Mutating a helical minibinder against a DUF1642 domain-containing protein

The target is a DUF1642 domain-containing protein.

Target sequence: MTKEMKRPISNITQDSIKPLLSNAVEFYTNKNREAHKCIQERDEYINYLESKLSNAKPQLFYIDLPKVFGLSDSTFVSKVESGIISEFTKGKDYALKLTEQEIKSIDERYWQFAVPVEDGE

Starting binder: SKSKKRLKKIAKLEGEANKKKKLLRKNMHDADMLKRKIKKKKKKVKKNKGKGGVVAKLKAEINALISESEQLGSENMRLVLENLDIFQEIAAQ

Modelled complex:
Amino acid sequence: MTKEMKRPISNITQDSIKPLLSNAVEFYTNKNREAHKCIQERDEYINYLESKLSNAKPQLFYIDLPKVFGLSDSTFVSKVESGIISEFTKGKDYALKLTEQEIKSIDERYWQFAVPVEDGE
Amino acid sequence: SKSKKRLKKIAKLEGEANKKKKLLRKNMHDADMLKRKIKKKKKKVKKNKGKGGVVAKLKAEINALISESEQLGSENMRLVLENLDIFQEIAAQ
């Protein structure tokens, strides 16, 4: 007793398309939420790393005093034995290496004489 | 007349700057001489190890010389800023 075989009808009807589209929408909505969370976590980690880098090694400067003040070329501010910043030295060998904030804490006008410390100095 | 008045003011300011330059050089020389005296006295402290009275006197003298040297250095830090101010005033003329 053979059942009549119907022509293979597309199993896709309005009702079967609706569940498939709903699943696809839910799938991509979840993927989008996961992607946003991943981006947020990555951004938080980048901010953490940037904070560590900014705290790890600030740019340092010499205070290079102009010759017009009666000093020789290559006269730099240095520190006396007591640690007070009140000495001048010739050349960079004993010159202080200071941050911008440290130079300005002496007197803001000294910032005009700041010269960046080069790599390897 | 305005031009002549500016030139006279510049000359006065340059004179003041020159006086500060001379004091800077004198202070640097005097500070260098003090550092040499400090070195000599520090050597005497080492040679007189065990002579408590002599060492105490030498250390007091060293501290006084250090204080004098620090005062000269502080004066020079101020003189640099005063000269900066003078040159800025000259440039404003």
């Amino acid at each position: 007793m053979t059942k009549e075989m119907k022509r293979p009808i597309s199993n896709i009807t309005q009702d079967s398309i609706k569940p498939l589209l709903s699943n696809a929408v839910e799938f991509y909505t979840n993927k989008n939420r996961e992607a946003h969370k991943c981006i947020q976590e990555r951004d938080e980690y980048i901010n953490y790393l940037e904070s560590k880098l900014s705290n790890a090694k600030p740019q340092l400067f010499y205070i290079d005093l102009p010759k017009v003040f009666g000093l020789s070329d290559s006269t730099f501010v240095s520190k006396v034995e007591s640690g007070i910043i009140s000495e001048f030295t010739k050349g960079k060998d004993y010159a202080l290496k200071l941050t911008e904030q440290e130079i300005k804490s002496i007197d803001e006008r000294y910032w005009q004489f700041a010269v960046p410390v080069e790599d390897g100095e | 007349s305005k031009s002549k008045k500016r030139l006279k003011k510049i000359a006065k300011l340059e004179g003041e700057a020159n006086k500060k330059k001379k004091l800077l050089r004198k202070n640097m020389h005097d500070a260098d001489m003090l550092k040499r005296k400090i070195k000599k006295k520090k050597k005497k402290v080492k040679k007189n190890k065990g002579k408590g009275g002599v060492v105490a006197k030498l250390k007091a003298e060293i501290n006084a010389l250090i204080s004098e040297s620090e005062q000269l250095g502080s004066e020079n830090m101020r003189l640099v800023l005063e000269n900066l101010d003078i040159f800025q005033e000259i440039a404003a003329q």

All structures and binding outcomes here are computed predictions, with no measured affinities behind them.

The first variant was K21A/S69R/N83L. In the starting binder, Lys21 hydrogen-bonded to the backbone of target Val68 and lay against Phe69 and Gly70, Ser69 had no steady partner, and Asn83 touched target Phe69. The variant was predicted to bind better and became the working design. Ala21 kept little contact, but Arg69 formed a salt bridge with target Glu87, which binder Lys35 released. Leu83 offered target Phe69 a greasier neighbor, plausibly a better match for its ring, though no mutation was isolated.

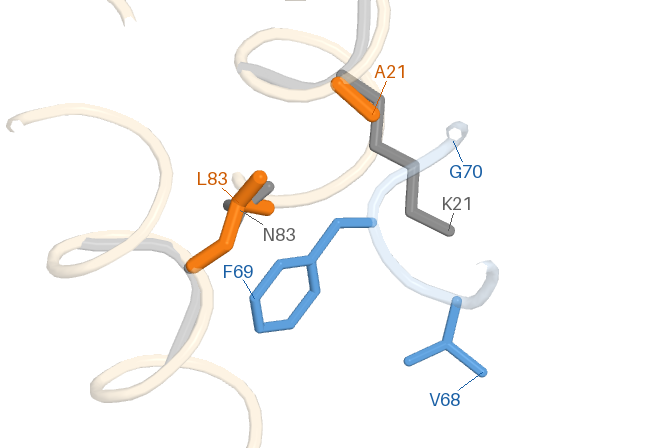
K21A and N83L near target Val68, Phe69 and Gly70, with old side chains gray, new ones orange and target residues blue. Only one of the repeated predictions is pictured each time, with dashes for its possible hydrogen bonds; some don't hold up in repeat predictions, and the text doesn't count them.

Next came L24V/R25E/G73D. Binder Leu24 rested on target Leu71 and Phe88, Arg25 hydrogen-bonded to the target's Gly70 backbone, and Gly73 grazed its Ser86. Predicted binding was far worse. Val24 reached only Leu71, Glu25 lost the hydrogen bond, and Asp73 pressed against Ser86. Acids may suit this region poorly, with target Glu87 nearby.

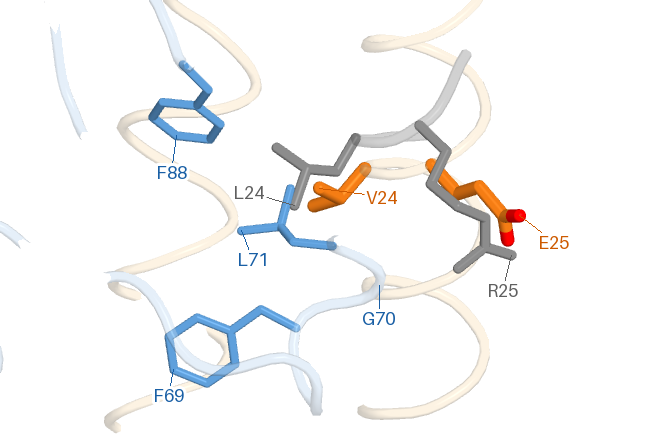
L24V and R25E beside target Phe69, Gly70, Leu71 and Phe88.

L24I/L83E/Q88M changed the binder leucines touching target Leu71 and Phe88 (Leu24) and Phe69 (Leu83), plus a glutamine that brushed target Gln112. It was expected to bind about equally well and was not kept. Ile24 retained Phe88, Glu83 still met Phe69, and Met88 had no steady contact. Position 83 apparently did not strictly need a hydrophobic residue.

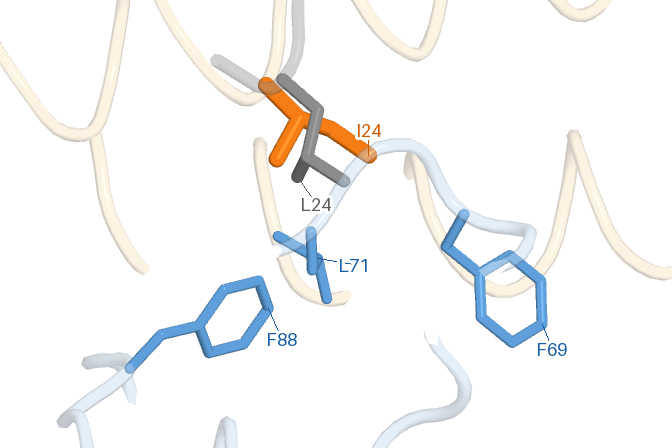
L24I with target Phe69, Leu71 and Phe88.

In R25V/S74T/L81I, the binder gave up Arg25's bond to target Gly70, Ser74's faint contact with Ser86, and Leu81, which lay across Asp107, Arg109 and Tyr110. This was expected to be a much weaker binder. The replacements kept the same neighbors, but the hydrogen bond vanished and binder Val80 lost target Leu65 and Phe113. All three new residues are beta-branched, which may have strained the helices.

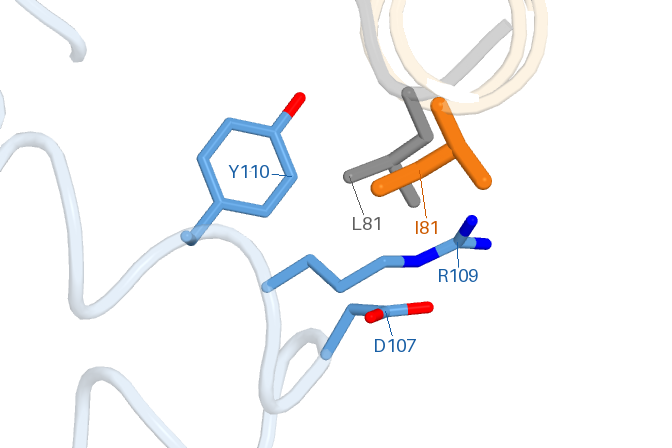
L81I against target Asp107, Arg109 and Tyr110.

A31K/L34V altered two first-helix residues with no steady target contacts. It was predicted to bind better and replaced the working design. Lys31 hydrogen-bonded to the backbone of target Ser86 and formed a salt bridge with Glu87. Val34 stayed out of the interface, so the lysine was the likelier contributor.

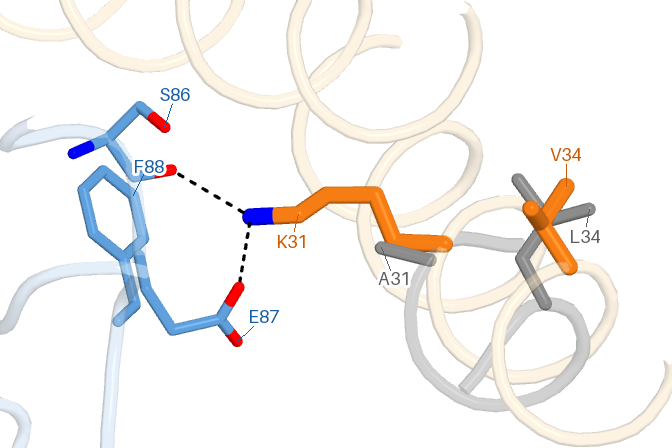
A31K and L34V with target Ser86, Glu87 and Phe88.

L24F/L81D replaced the binder leucine on target Leu71 and Phe88 and the one on Asp107, Arg109 and Tyr110. The pair was predicted to bind far worse, with no reliable docked arrangement. That left no contacts to read, though the ring may have been too bulky, or the aspartate unwelcome beside Asp107.

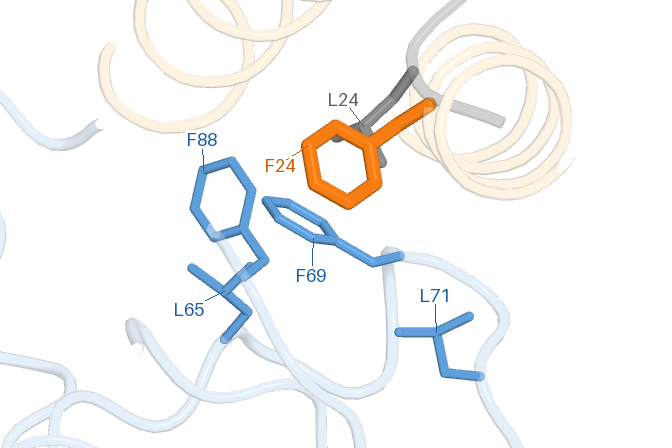
L24F among target Leu65, Phe69, Leu71 and Phe88.

R69Q/S74R/L83Y involved binder Arg69, paired with target Glu87, along with Ser74 near Ser86 and Leu83 on Phe69. A much weaker binder was expected. Tyr83 gained a hydrogen bond to the target's Val68 backbone, but Gln69 merely touched target Val80 and Arg74 contributed little contact. The lost salt bridge probably mattered, as may the binder's own Val80 slipping off Leu65 and Phe113.

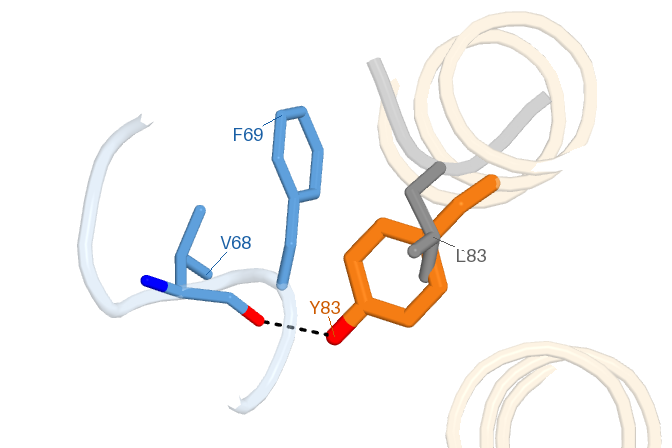
L83Y beside target Val68 and Phe69.

L81R/F87D put charges in place of binder Leu81, on target Asp107, Arg109 and Tyr110, and Phe87, on target Val68 and Phe69. Binding was predicted to be much worse. Arg81 only skimmed Asp107 and Arg109, Asp87 hardly reached Phe69, and binder Met77 lost its hydrogen bond to Tyr110. Both sites seemed to depend on nonpolar packing.

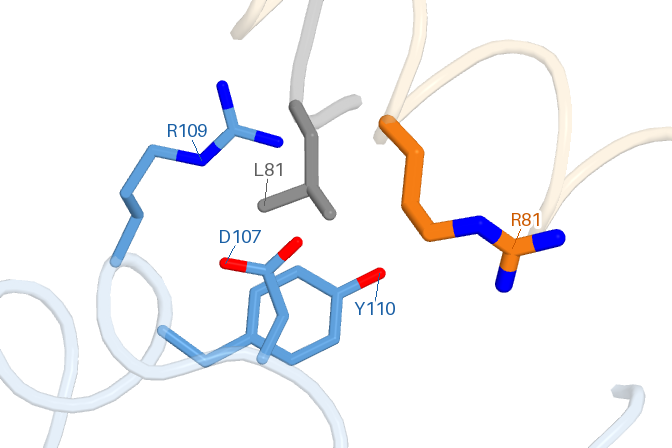
L81R near target Asp107, Arg109 and Tyr110.

With K31H/D85P/F87Q, the affected links were binder Lys31 to target Ser86 and Glu87, Asp85's salt bridge to Arg109, and Phe87's packing on Val68 and Phe69. The variant was predicted to bind far worse. The binder shifted and both salt bridges disappeared, although Gln87 found backbone hydrogen bonds at target Lys67 and Phe69. Proline also disrupts helices, which could have added to the cost.

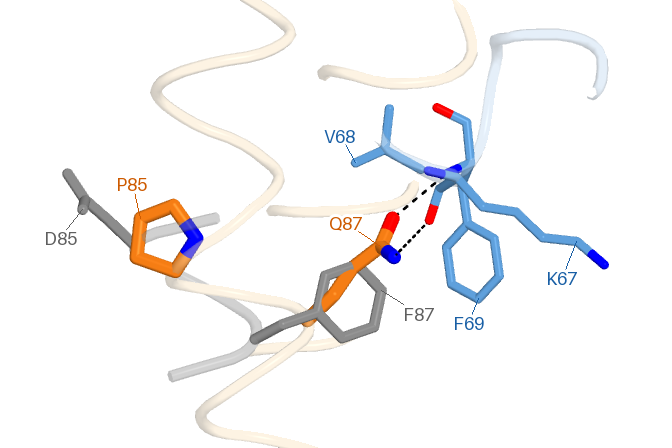
F87Q and D85P with target Lys67, Val68 and Phe69, the old binder laid onto the new pose.

A21T/G73A enlarged two small binder residues, Ala21 at the fringe of target Phe69 and Gly70, and Gly73 just touching Ser86. It was expected to be a far weaker binder. Thr21 met Phe69 and Ala73 met Ser86, while binder Leu24 lost target Phe88. Since G73D also appeared in a poor variant, position 73 may have had no room for a side chain.

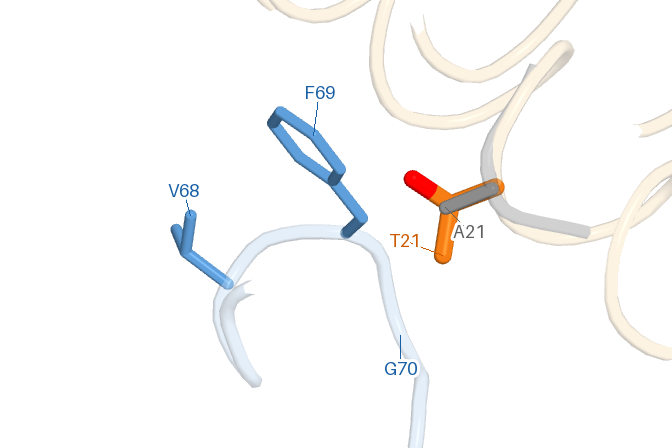
A21T by target Val68, Phe69 and Gly70.

R69N/M77V changed the arginine paired with target Glu87 and the binder's Met77, which nestled among target Val77, Ile85, Ser86, Phe88 and Tyr110 and hydrogen-bonded to Tyr110 through its backbone. Predicted binding was far worse, and no trustworthy pose emerged. Valine was probably too short to fill the methionine's pocket, and asparagine could not form the salt bridge.

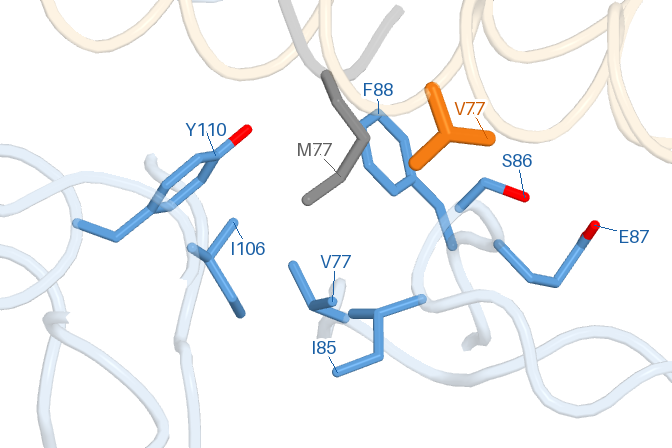
M77V among target Val77, Ile85, Ser86, Phe88 and Tyr110, the variant laid onto the earlier design's pose.

In A21Q/L24Y, the outgoing binder residues were Ala21, grazing target Phe69 and Gly70, and Leu24, on Leu71 and Phe88. This one was predicted to bind much worse. Gln21 hydrogen-bonded to the Phe69 backbone and Tyr24 kept the leucine's partners, but binder Arg25 lost its packing on Gly70 and Phe87 lost Val68. The extra bulk may have pushed these neighbors away.

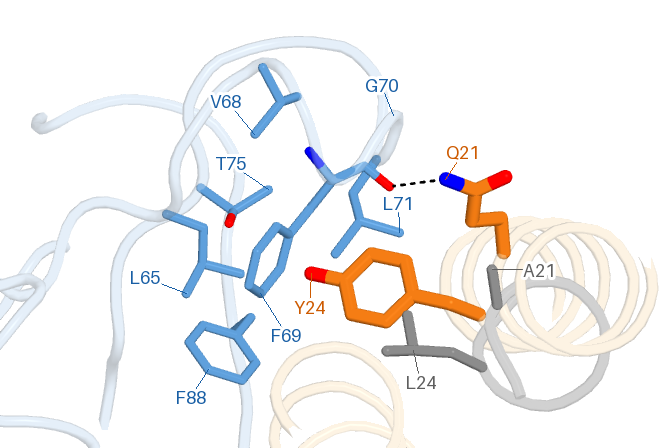
L24Y and A21Q with target Phe69, Gly70, Leu71 and Phe88.

L24V/R25K shortened binder Leu24, on target Leu71 and Phe88, and swapped Arg25, on Gly70, for another basic residue. It was expected to be a stronger binder and became the working design. Val24 touched only Leu71 and Lys25 stayed on Gly70, while binder Ala21 gained Phe69 and Met28 gained Leu71. The smaller residue may have let the helix settle closer. The earlier L24V/R25E/G73D result therefore more likely reflected its acidic mutations.

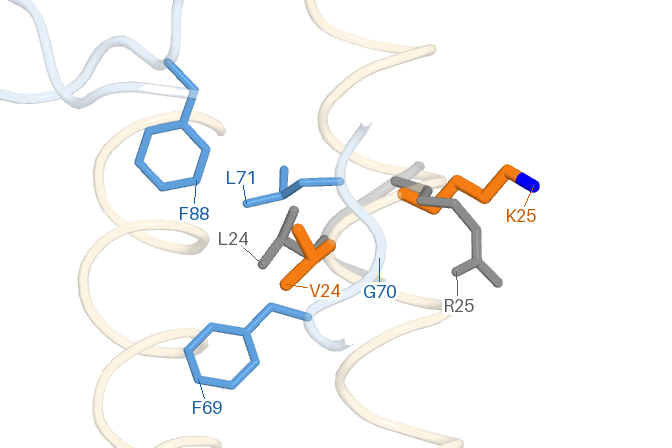
L24V and R25K next to target Phe69, Gly70, Leu71 and Phe88.

V24D/R69Y removed binder Val24 from target Leu71 and Arg69 from its pairing with Glu87. The prediction was for far worse binding. The binder docked differently, with Tyr69 against target Ile39, Asp43 and Ile46 and Asp24 without a steady partner. Losing a nonpolar contact and a salt bridge together probably undermined the original placement.

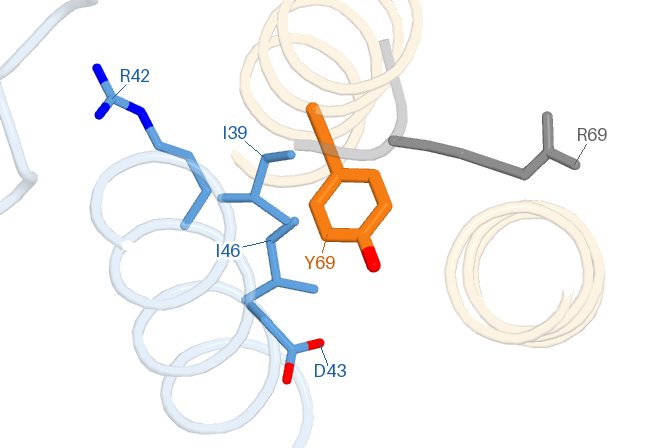
R69Y with target Ile39, Arg42, Asp43 and Ile46, the old binder laid onto the new pose.

A21G/V24A/R78N trimmed binder Ala21 on target Phe69, Val24 on Leu71, and Arg78, which brushed Tyr110. It was expected to bind much more weakly. Gly21 and Ala24 scarcely reached the target, and Asn78 had no steady contact. The first helix probably needed some side-chain volume here, and glycine may also have loosened it.

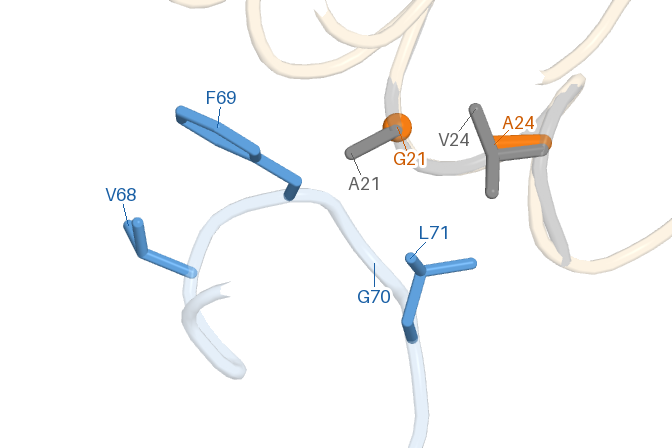
A21G and V24A facing target Val68, Phe69, Gly70 and Leu71.

K42H/R69N/E70Q changed binder Lys42, by now without a steady partner, Arg69, paired with target Glu87, and Glu70, hydrogen-bonded to Ser82. It was predicted to bind far worse and yielded no dependable pose. As with every replacement of Arg69, the lost salt bridge was a suspect, though other mutations came with it.

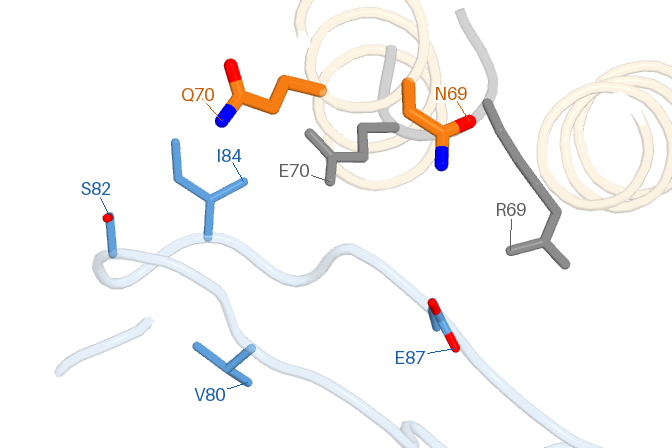
R69N and E70Q near target Val80, Ser82, Ile84 and Glu87.

S74N/F87D/Q88Y replaced binder Phe87, on target Val68 and Phe69, and two marginal contacts, Ser74 near Ser86 and Gln88 near Gln112. A far weaker binder was expected. Tyr88 hydrogen-bonded to Gln112 and Asn74 stayed peripheral, while Asp87 again hardly touched Phe69. The new bond seemingly could not repay the lost aromatic packing.

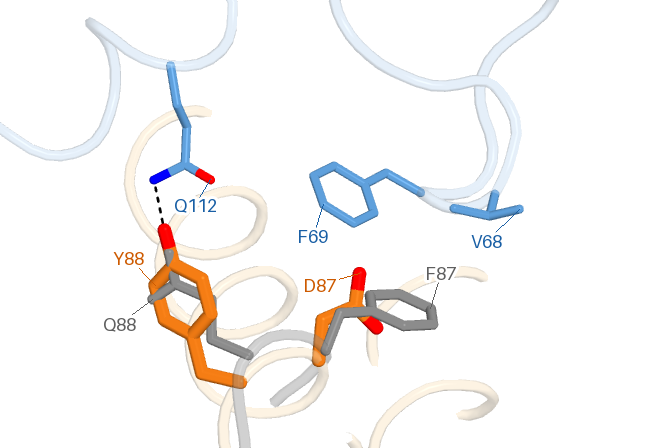
F87D and Q88Y with target Val68, Phe69 and Gln112.

The best design overall carried K21A/L24V/R25K/A31K/L34V/S69R/N83L. It was predicted to bind far better than the start, with a confidently modelled interface.

Final binder: SKSKKRLKKIAKLEGEANKKAKLVKKNMHDKDMVKRKIKKKKKKVKKNKGKGGVVAKLKAEINALISEREQLGSENMRLVLELLDIFQEIAAQ

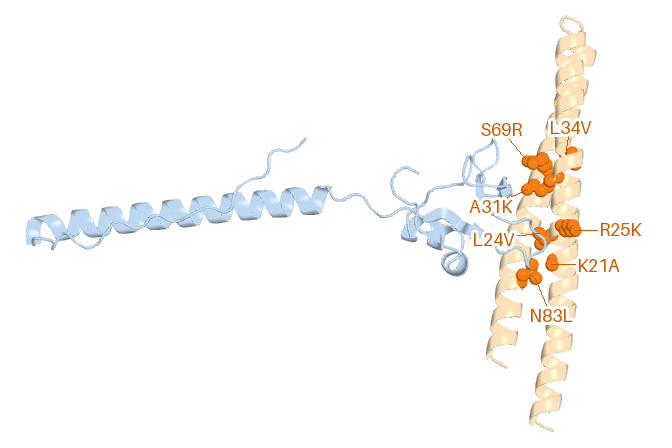
The final complex, with the target pale blue, the binder pale orange and side chains differing from the start as orange spheres.

Mutations always came in groups, so preferences at single positions are inferences. The predictions favor a nonpolar core on the binder's second helix: Met77 in the pocket by target Phe88 and Tyr110, Val80 against Leu65 and Phe69, Leu81 on Tyr110, Leu84 on Phe113, and Phe87 over Val68 and Phe69. Position 83 appears more forgiving. On the first helix, they favor alanine at 21, a modest aliphatic residue such as valine at 24, a basic residue at 25, and Met28 against target Leu71 and Phe88.

Around that core, the favored polar links are binder Lys31 and Arg69 to target Glu87, Glu70 to Ser82, and Asp85 to Arg109. The predictions argue against aromatic, acidic or very small residues at binder position 24, any side chain at 73, charge at 81, polar replacements for Phe87, proline in the helix, and giving up packing or a salt bridge for an extra hydrogen bond.